Researcher: The target is an actinomycete (S)-ureidoglycine aminohydrolase cupin domain-containing protein, possibly just one domain of it, and the binder is a nanobody.

Target sequence: MTTPHPVPAQRDHIEGRNLPPMAMWPAEMMPRPIASNRNAVWYAGEELISCVYEADDGTVAFTDLPYDEHVHILNGRAVLTSSDGRVDTYGPGDWFVAPKGWSGTWEMTGGYRELIVFHAASLVKAAKEWGID

Starting nanobody: QVQLAETGGGLVQPGGARTLSCAASESIKRLDVMGWYRQAPGKPRELVAEISKTGVTVYGDSLKGRFTISRDNAANTVNLQMNNLAPEDTALYYCNARRVIGTLSAEYWGQGTQVTVSS

This is the structural model for those sequences.
């Protein structure tokens, strides 16, 4: 019996409380290691998936993102340096898309926390394709 | 849903050697990192060794030189060779795997295998 209702993000997640631990990035992906991070998937529907991610200071290097990521900065600061050298800086209240195919470094400082939204089918497709060598 | 199964634990005399093996329920080529952690009673869990799918290794600070991690893609296992074992190495050893998809990461743990170094 499933009448759909609006689903709010949890305030404590938005404010950085009660976020479950997330597995750490491979060491080779972290030019500056993150001490710990956490992630809560608060919505996973047929059309979209959304989570709150929070990390201690550090930097992660991404290569060829498999899908667009719509990102809203809740706390701290993001500095994205694209593979061509372009630098973009974001703080609380800013939002942006990290697009499919993007490569670069993502520096996270100041109690970094973000809200992320994914297209559900694209994430599922990427998860299946990621396992193919 | 990745299942990890550890083998190779048991009783070992001081100075002895042992190889732990971790088998995965899917191809280890799909796992971004696999490795070993250990936990002795009353102590926090600590990294022993890990190896990425590209072969990059990381070892716990106090364990370098005695332990070697390796991947065996044909056997679909990650192995930990432990040499010159001492009572301090007595612990429950857990296999761990991580998978990265975009800016998300998932983690899987085995049930653990006991290594006991007798006095």
């Amino acid at each position: 019996m499933t009448t759909p209702h609006p689903v709010p993000a949890q305030r404590d997640h938005i404010e950085g409380r009660n976020l479950p631990p997330m597995a750490m990035w491979p060491a080779e992906m972290m030019p500056r290691p993150i001490a710990s991070n956490r992630n809560a998937v608060w919505y996973a529907g047929e059309e979209l998936i959304s989570c709150v991610y929070e990390a201690d200071d550090g930097t992660v290097a991404f290569t060829d993102l498999p899908y667009d990521e719509h990102v809203h900065i809740l706390n701290g600061r993001a500095v994205l340096t694209s593979s061509d050298g372009r630098v973009d800086t974001y703080g609380p209240g800013d939002w942006f898309v990290a697009p499919k195919g993007w490569s670069g470094t993502w520096e996270m400082t100041g109690g970094y926390r973000e809200l992320i939204v994914f297209h559900a089918a694209s994430l599922v497709k990427a998860a299946k394709e990621w396992g193919i060598d | 849903q990745v299942q990890l199964a550890e083998t190779g634990g048991g009783l070992v005399q001081p100075g002895g050697a042992r190889t732990l093996s971790c088998a995965a329920s899917e191809s280890i080529k799909r796992l971004d990192v696999m490795g070993w952690y250990r936990q002795a009673p009353g102590k926090p869990r600590e990294l022993v060794a890990e190896i990425s799918k590209t072969g990059v290794t990381v070892y716990g600070d106090s364990l370098k030189g005695r332990f070697t991690i390796s991947r065996d893609n044909a056997a679909n296992t990650v192995n930990l060779q432990m040499n010159n074992l001492a009572p301090e190495d007595t612990a429950l050893y857990y296999c761990n795997a991580r998978r990265v998809i975009g800016t998300l990461s998932a983690e899987y743990w085995g049930q653990g295998t006991q290594v006991t170094v007798s006095s």

What is the site like?

Modeller: It includes the target's loop from M22 to P26, nearby E28, a pocket around Y67, E69 and E114, and the C-terminal helix and tail around W130. The nanobody, numbered sequentially, engages it mainly through CDR3. All structures and binding effects here are predictions, not laboratory measurements.

Researcher: If we introduce R to K at position 99 and T to R at 103, both in CDR3, should we expect improvement?

Modeller: Yes, improvement is expected, and this becomes the reference. Position 99 moves its hydrogen bond from the target's A127 backbone to G131. Where threonine hydrogen-bonded to the target's E69, arginine forms salt bridges with E69 and E114. That charge pairing plausibly helps, though neither substitution is isolated.

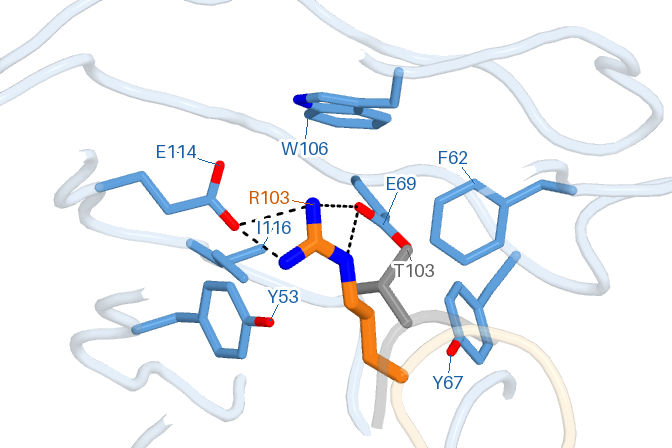
T to R at 103 near target Y67, E69 and E114, with the old side chain gray, the new orange and target residues blue. Here and below, any dashes link polar atoms that lie close in one sampled model; the text counts only contacts that most of the models share.

Researcher: Is a variant with R to I at 103 and A to N at 106 going to bind worse?

Modeller: Yes, it is predicted to. Isoleucine packs against the target's M22, W25 and F118 but cannot make salt bridges, while asparagine gives up alanine's contact with target I132. Either loss could matter.

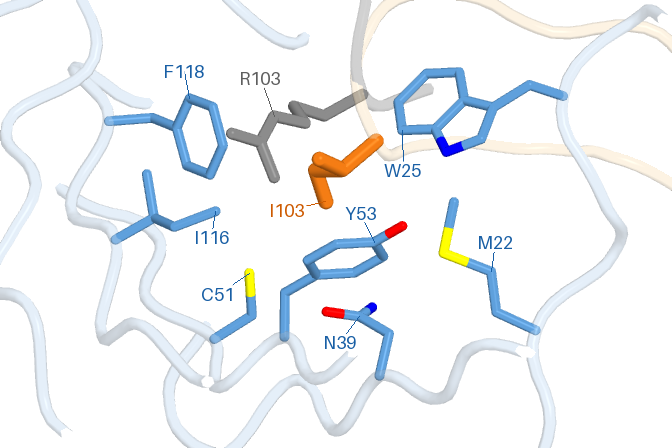
R to I at 103, with target M22, W25 and F118.

Researcher: Would S to Y at 52, in CDR2, hurt the binder's grip?

Modeller: Yes, predicted binding weakens sharply. Serine hydrogen-bonds to the target's E28, whereas the tyrosine variant cannot be placed with confidence. The ring may be too large, but that is an inference.

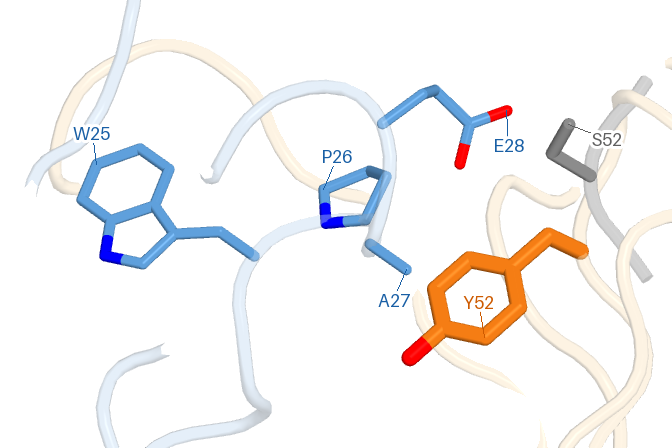
S to Y at 52, with target P26, A27 and E28.

Researcher: Is S to I at 105 with E to R at 107, in CDR3, an upgrade or a downgrade?

Modeller: A predicted downgrade. Isoleucine lies along target residues M22 to W25, a stretch serine only grazes, but arginine loses glutamate's contact with A23. The binder's D32 also leaves target W130. The blame cannot be apportioned.

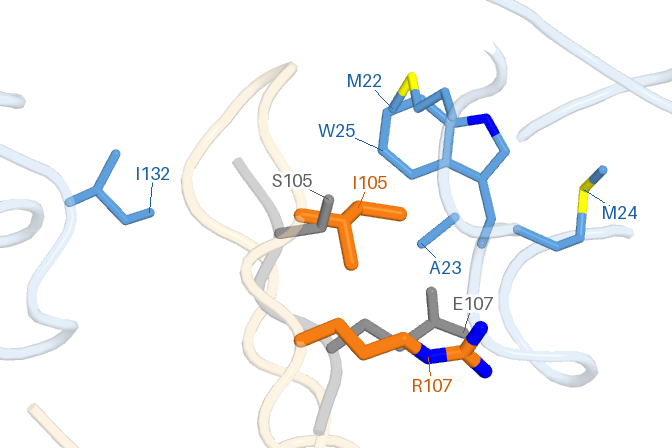
S to I at 105 and E to R at 107, with target M22 to W25 and I132.

Researcher: Should we expect improvement from T to R at 54, in CDR2, with R to T at 103?

Modeller: No, expect a decline. Position 54 loses its hydrogen bond to the target's E28. Threonine at 103 hydrogen-bonds to target E69, but the salt bridges vanish. This step cannot separate the two effects.

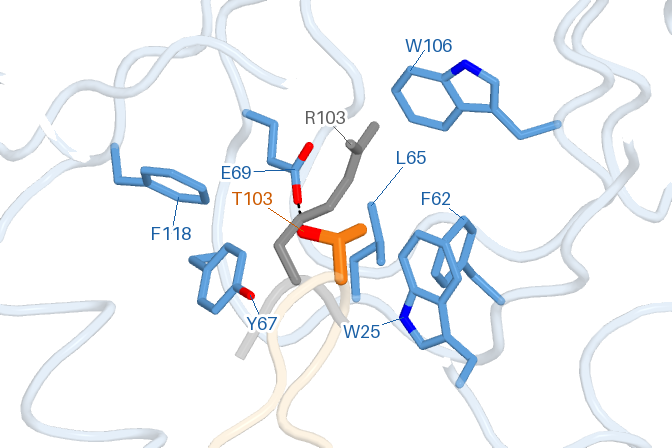
R to T at 103, with target F62, Y67 and E69.

Researcher: Is R to G at 103 going to bind worse?

Modeller: No, about equally in the prediction, so the reference stays. The salt bridges disappear, but the pose shifts: glycine's backbone bonds to target N39, and the binder's I101 gains packing against target Y67 and A126. The rearrangement may compensate, so charge here seems dispensable.

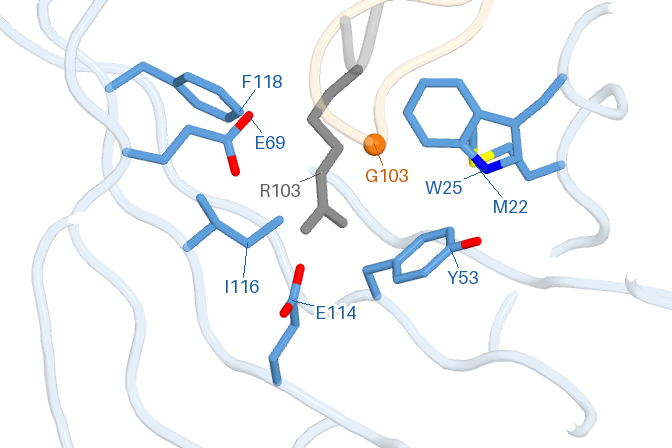
R to G at 103, with target E69, E114 and F118.

Researcher: Would R to K at 103 hurt the grip?

Modeller: No, it is predicted to improve it, giving a new reference. Lysine keeps the salt bridges to target E69 and E114 and the backbone bond to Y67, while shedding contacts with W106 and F118. Its slimmer tip may suit the acidic pocket, though the contacts alone do not explain the gain.

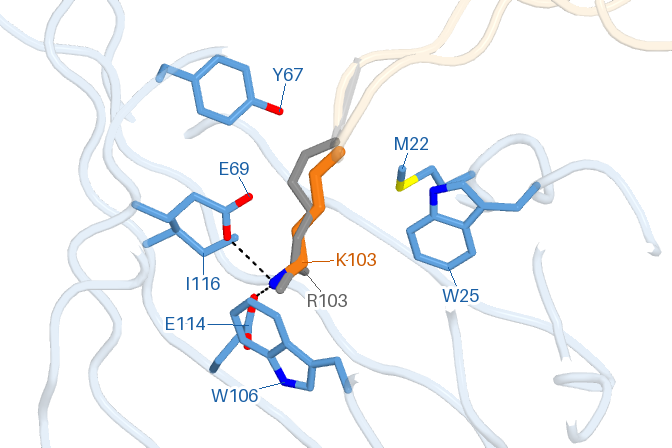
R to K at 103, with target Y67, E69 and E114.

Researcher: Is D to S at 32, in CDR1, an upgrade or a downgrade?

Modeller: A downgrade, as modelled. Aspartate rests against the target's W130 and hydrogen-bonds to it, while serine merely brushes P26. The binder's V100 loses its backbone bond to W130 too, suggesting aspartate helps position that tryptophan.

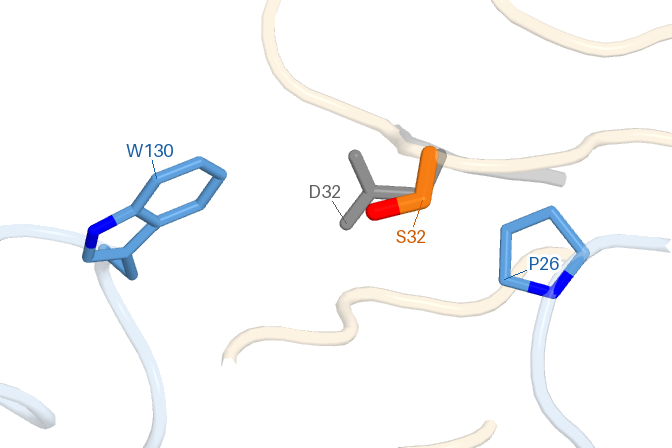
D to S at 32, with target P26 and W130.

Researcher: If we introduce G to A at 102, in CDR3, should we expect improvement?

Modeller: No, a decline is expected. Glycine's backbone bonds to target W25. Alanine's bonds to Y67 instead, and the binder's V100 and K103 lose their backbone bonds to target W130 and Y67. Even a methyl group appears to reshape this turn.

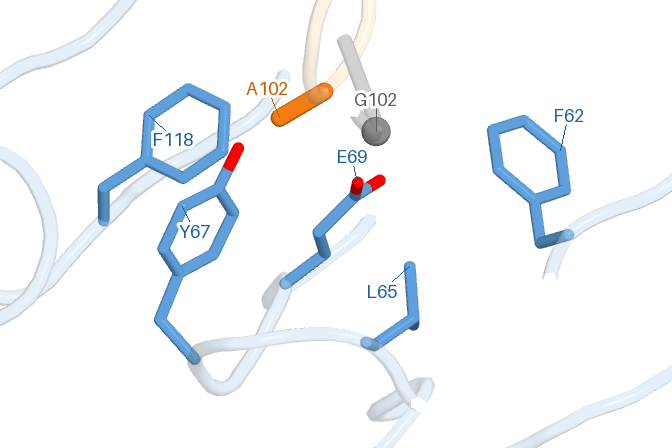
G to A at 102, with target Y67 and F118.

Researcher: Is V to Y at 100, also in CDR3, going to bind worse?

Modeller: Yes, far worse in the prediction. Tyrosine retains packing against target W25 and P26 and adds a bond to M24's backbone, but the binder's hydrogen bonds to W130, W25 and Y67 from positions 32, 100, 102 and 103 break. The ring probably displaces the loop.

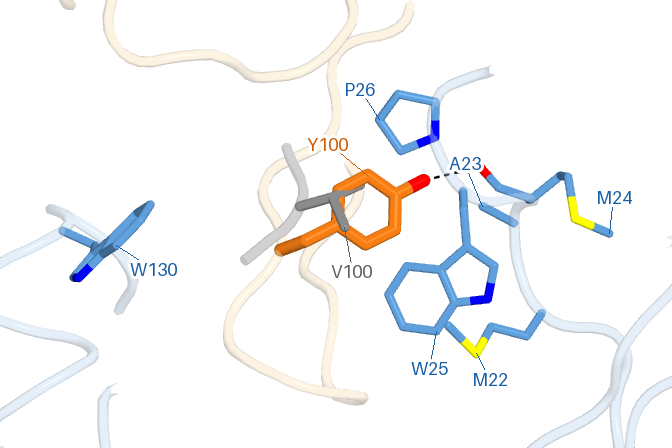
V to Y at 100, with target M24, W25, P26 and W130.

Researcher: Would S to W at 105 hurt the grip?

Modeller: Yes, predicted binding drops steeply. Tryptophan presses against target M22 and A23, which serine scarcely reaches. No contact lost elsewhere explains the drop, though crowding is plausible.

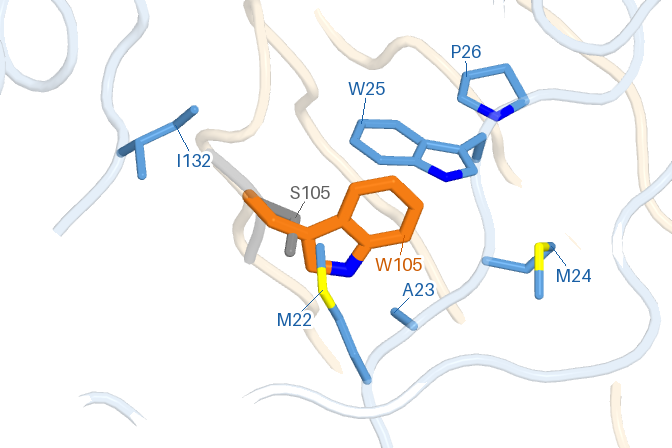
S to W at 105, with target M22, A23 and I132.

Researcher: Is D to F at 32 with S to N at 105 an upgrade or a downgrade?

Modeller: A large predicted downgrade. Phenylalanine abandons target W130 for P26, E28 and M29. Asparagine adds bonds to the target's A23 and M24 backbone, but the binder's V100 and G102 lose their backbone bonds. Losing aspartate fits the serine result at 32, although either substitution could contribute.

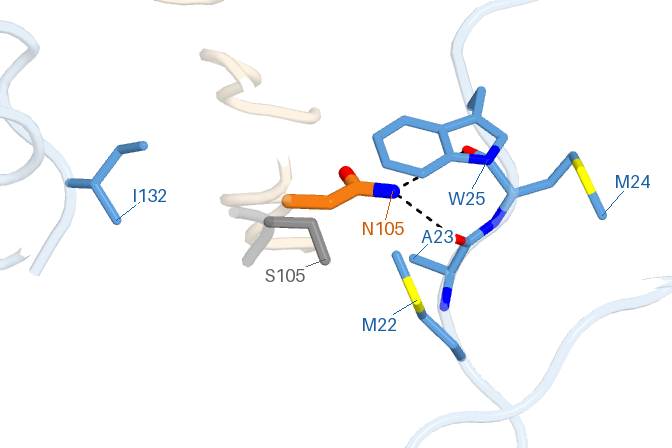
S to N at 105, with target M22, A23 and M24.

Researcher: Should we expect improvement from S to A at 105?

Modeller: No, expect no meaningful change. Like serine, alanine only skims target M22, A23 and I132, so the hydroxyl appears unnecessary.

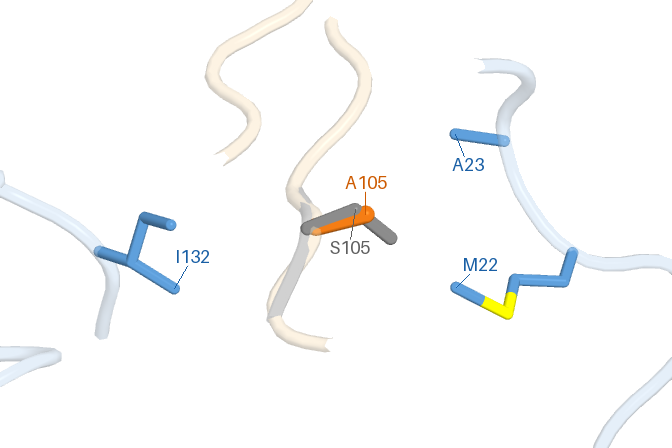
S to A at 105, with target M22, A23 and I132.

Researcher: Is V to A at 100 going to bind worse?

Modeller: Yes, worse as computed. The backbone bond to target W130 survives, but packing against W25 and P26 goes. Alanine seems too small where tyrosine seems too large.

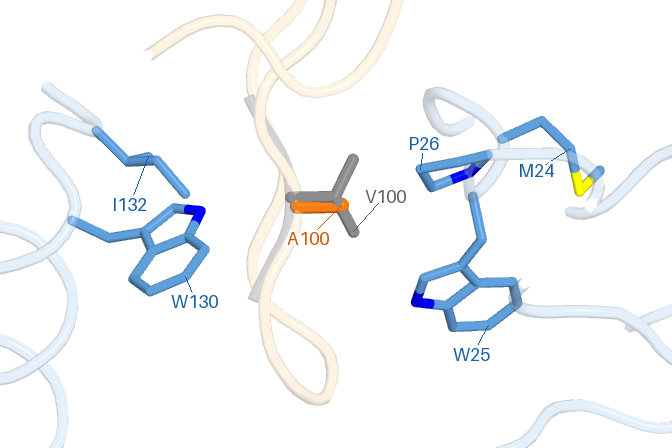
V to A at 100, with target W25, P26 and W130.

Researcher: Would T to R at 54 with S to N at 105 hurt the grip?

Modeller: No, predicted binding holds steady, and the reference stays. Arginine drops the bond to target E28, while asparagine bonds to A23's backbone and packs against M22 and W25. The binder's D32 and V100 lose their bonds to target W130, so gains and losses may cancel.

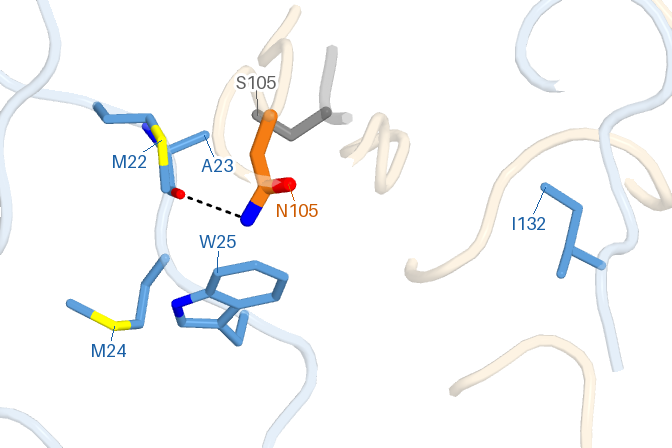
S to N at 105, with target M22, A23 and W25.

Researcher: Is T to R at 54 alone an upgrade or a downgrade?

Modeller: A predicted upgrade, making it the reference. Arginine hardly meets target E28, to which threonine hydrogen-bonds. The binder's Q1 gains a backbone bond to target D133, while V100 loses contact with P26. These contacts offer no clear explanation, though longer-range attraction to the acidic target might help. The result suggests asparagine at 105 offsets this benefit in the previous step.

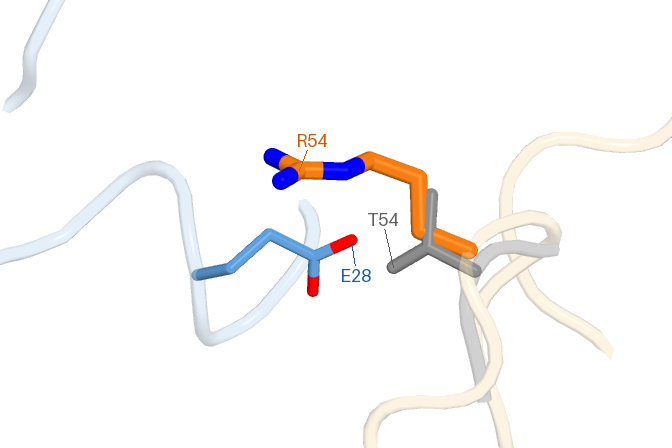
T to R at 54, with target E28.

Researcher: Which design comes out best?

Modeller: This one, predicted to bind far better than the start, with a confidently modelled interface. It carries T to R at 54, R to K at 99 and T to K at 103.

Final sequence: QVQLAETGGGLVQPGGARTLSCAASESIKRLDVMGWYRQAPGKPRELVAEISKRGVTVYGDSLKGRFTISRDNAANTVNLQMNNLAPEDTALYYCNARKVIGKLSAEYWGQGTQVTVSS

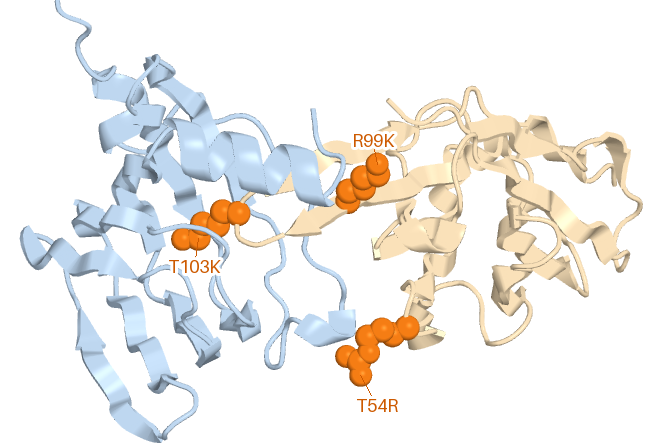
The final complex, with target pale blue, binder pale orange and side chains differing from the start as orange spheres.

Researcher: What does this target want from a binder?

Modeller: The predictions favor a closely fitted CDR3: lysine at 103 between target E69 and E114, glycine at 102 for the turn, and a medium hydrophobic side chain like valine at 100 against target W25. The binder's K99, I101 and L104 also contact the target's C-terminal region. Outside CDR3, they favor aspartate at 32 for target W130, serine at 52 for E28, and arginine at 54. Keep 105 small, and avoid large aromatics at 52, 100 and 105, where each brings a steep predicted loss.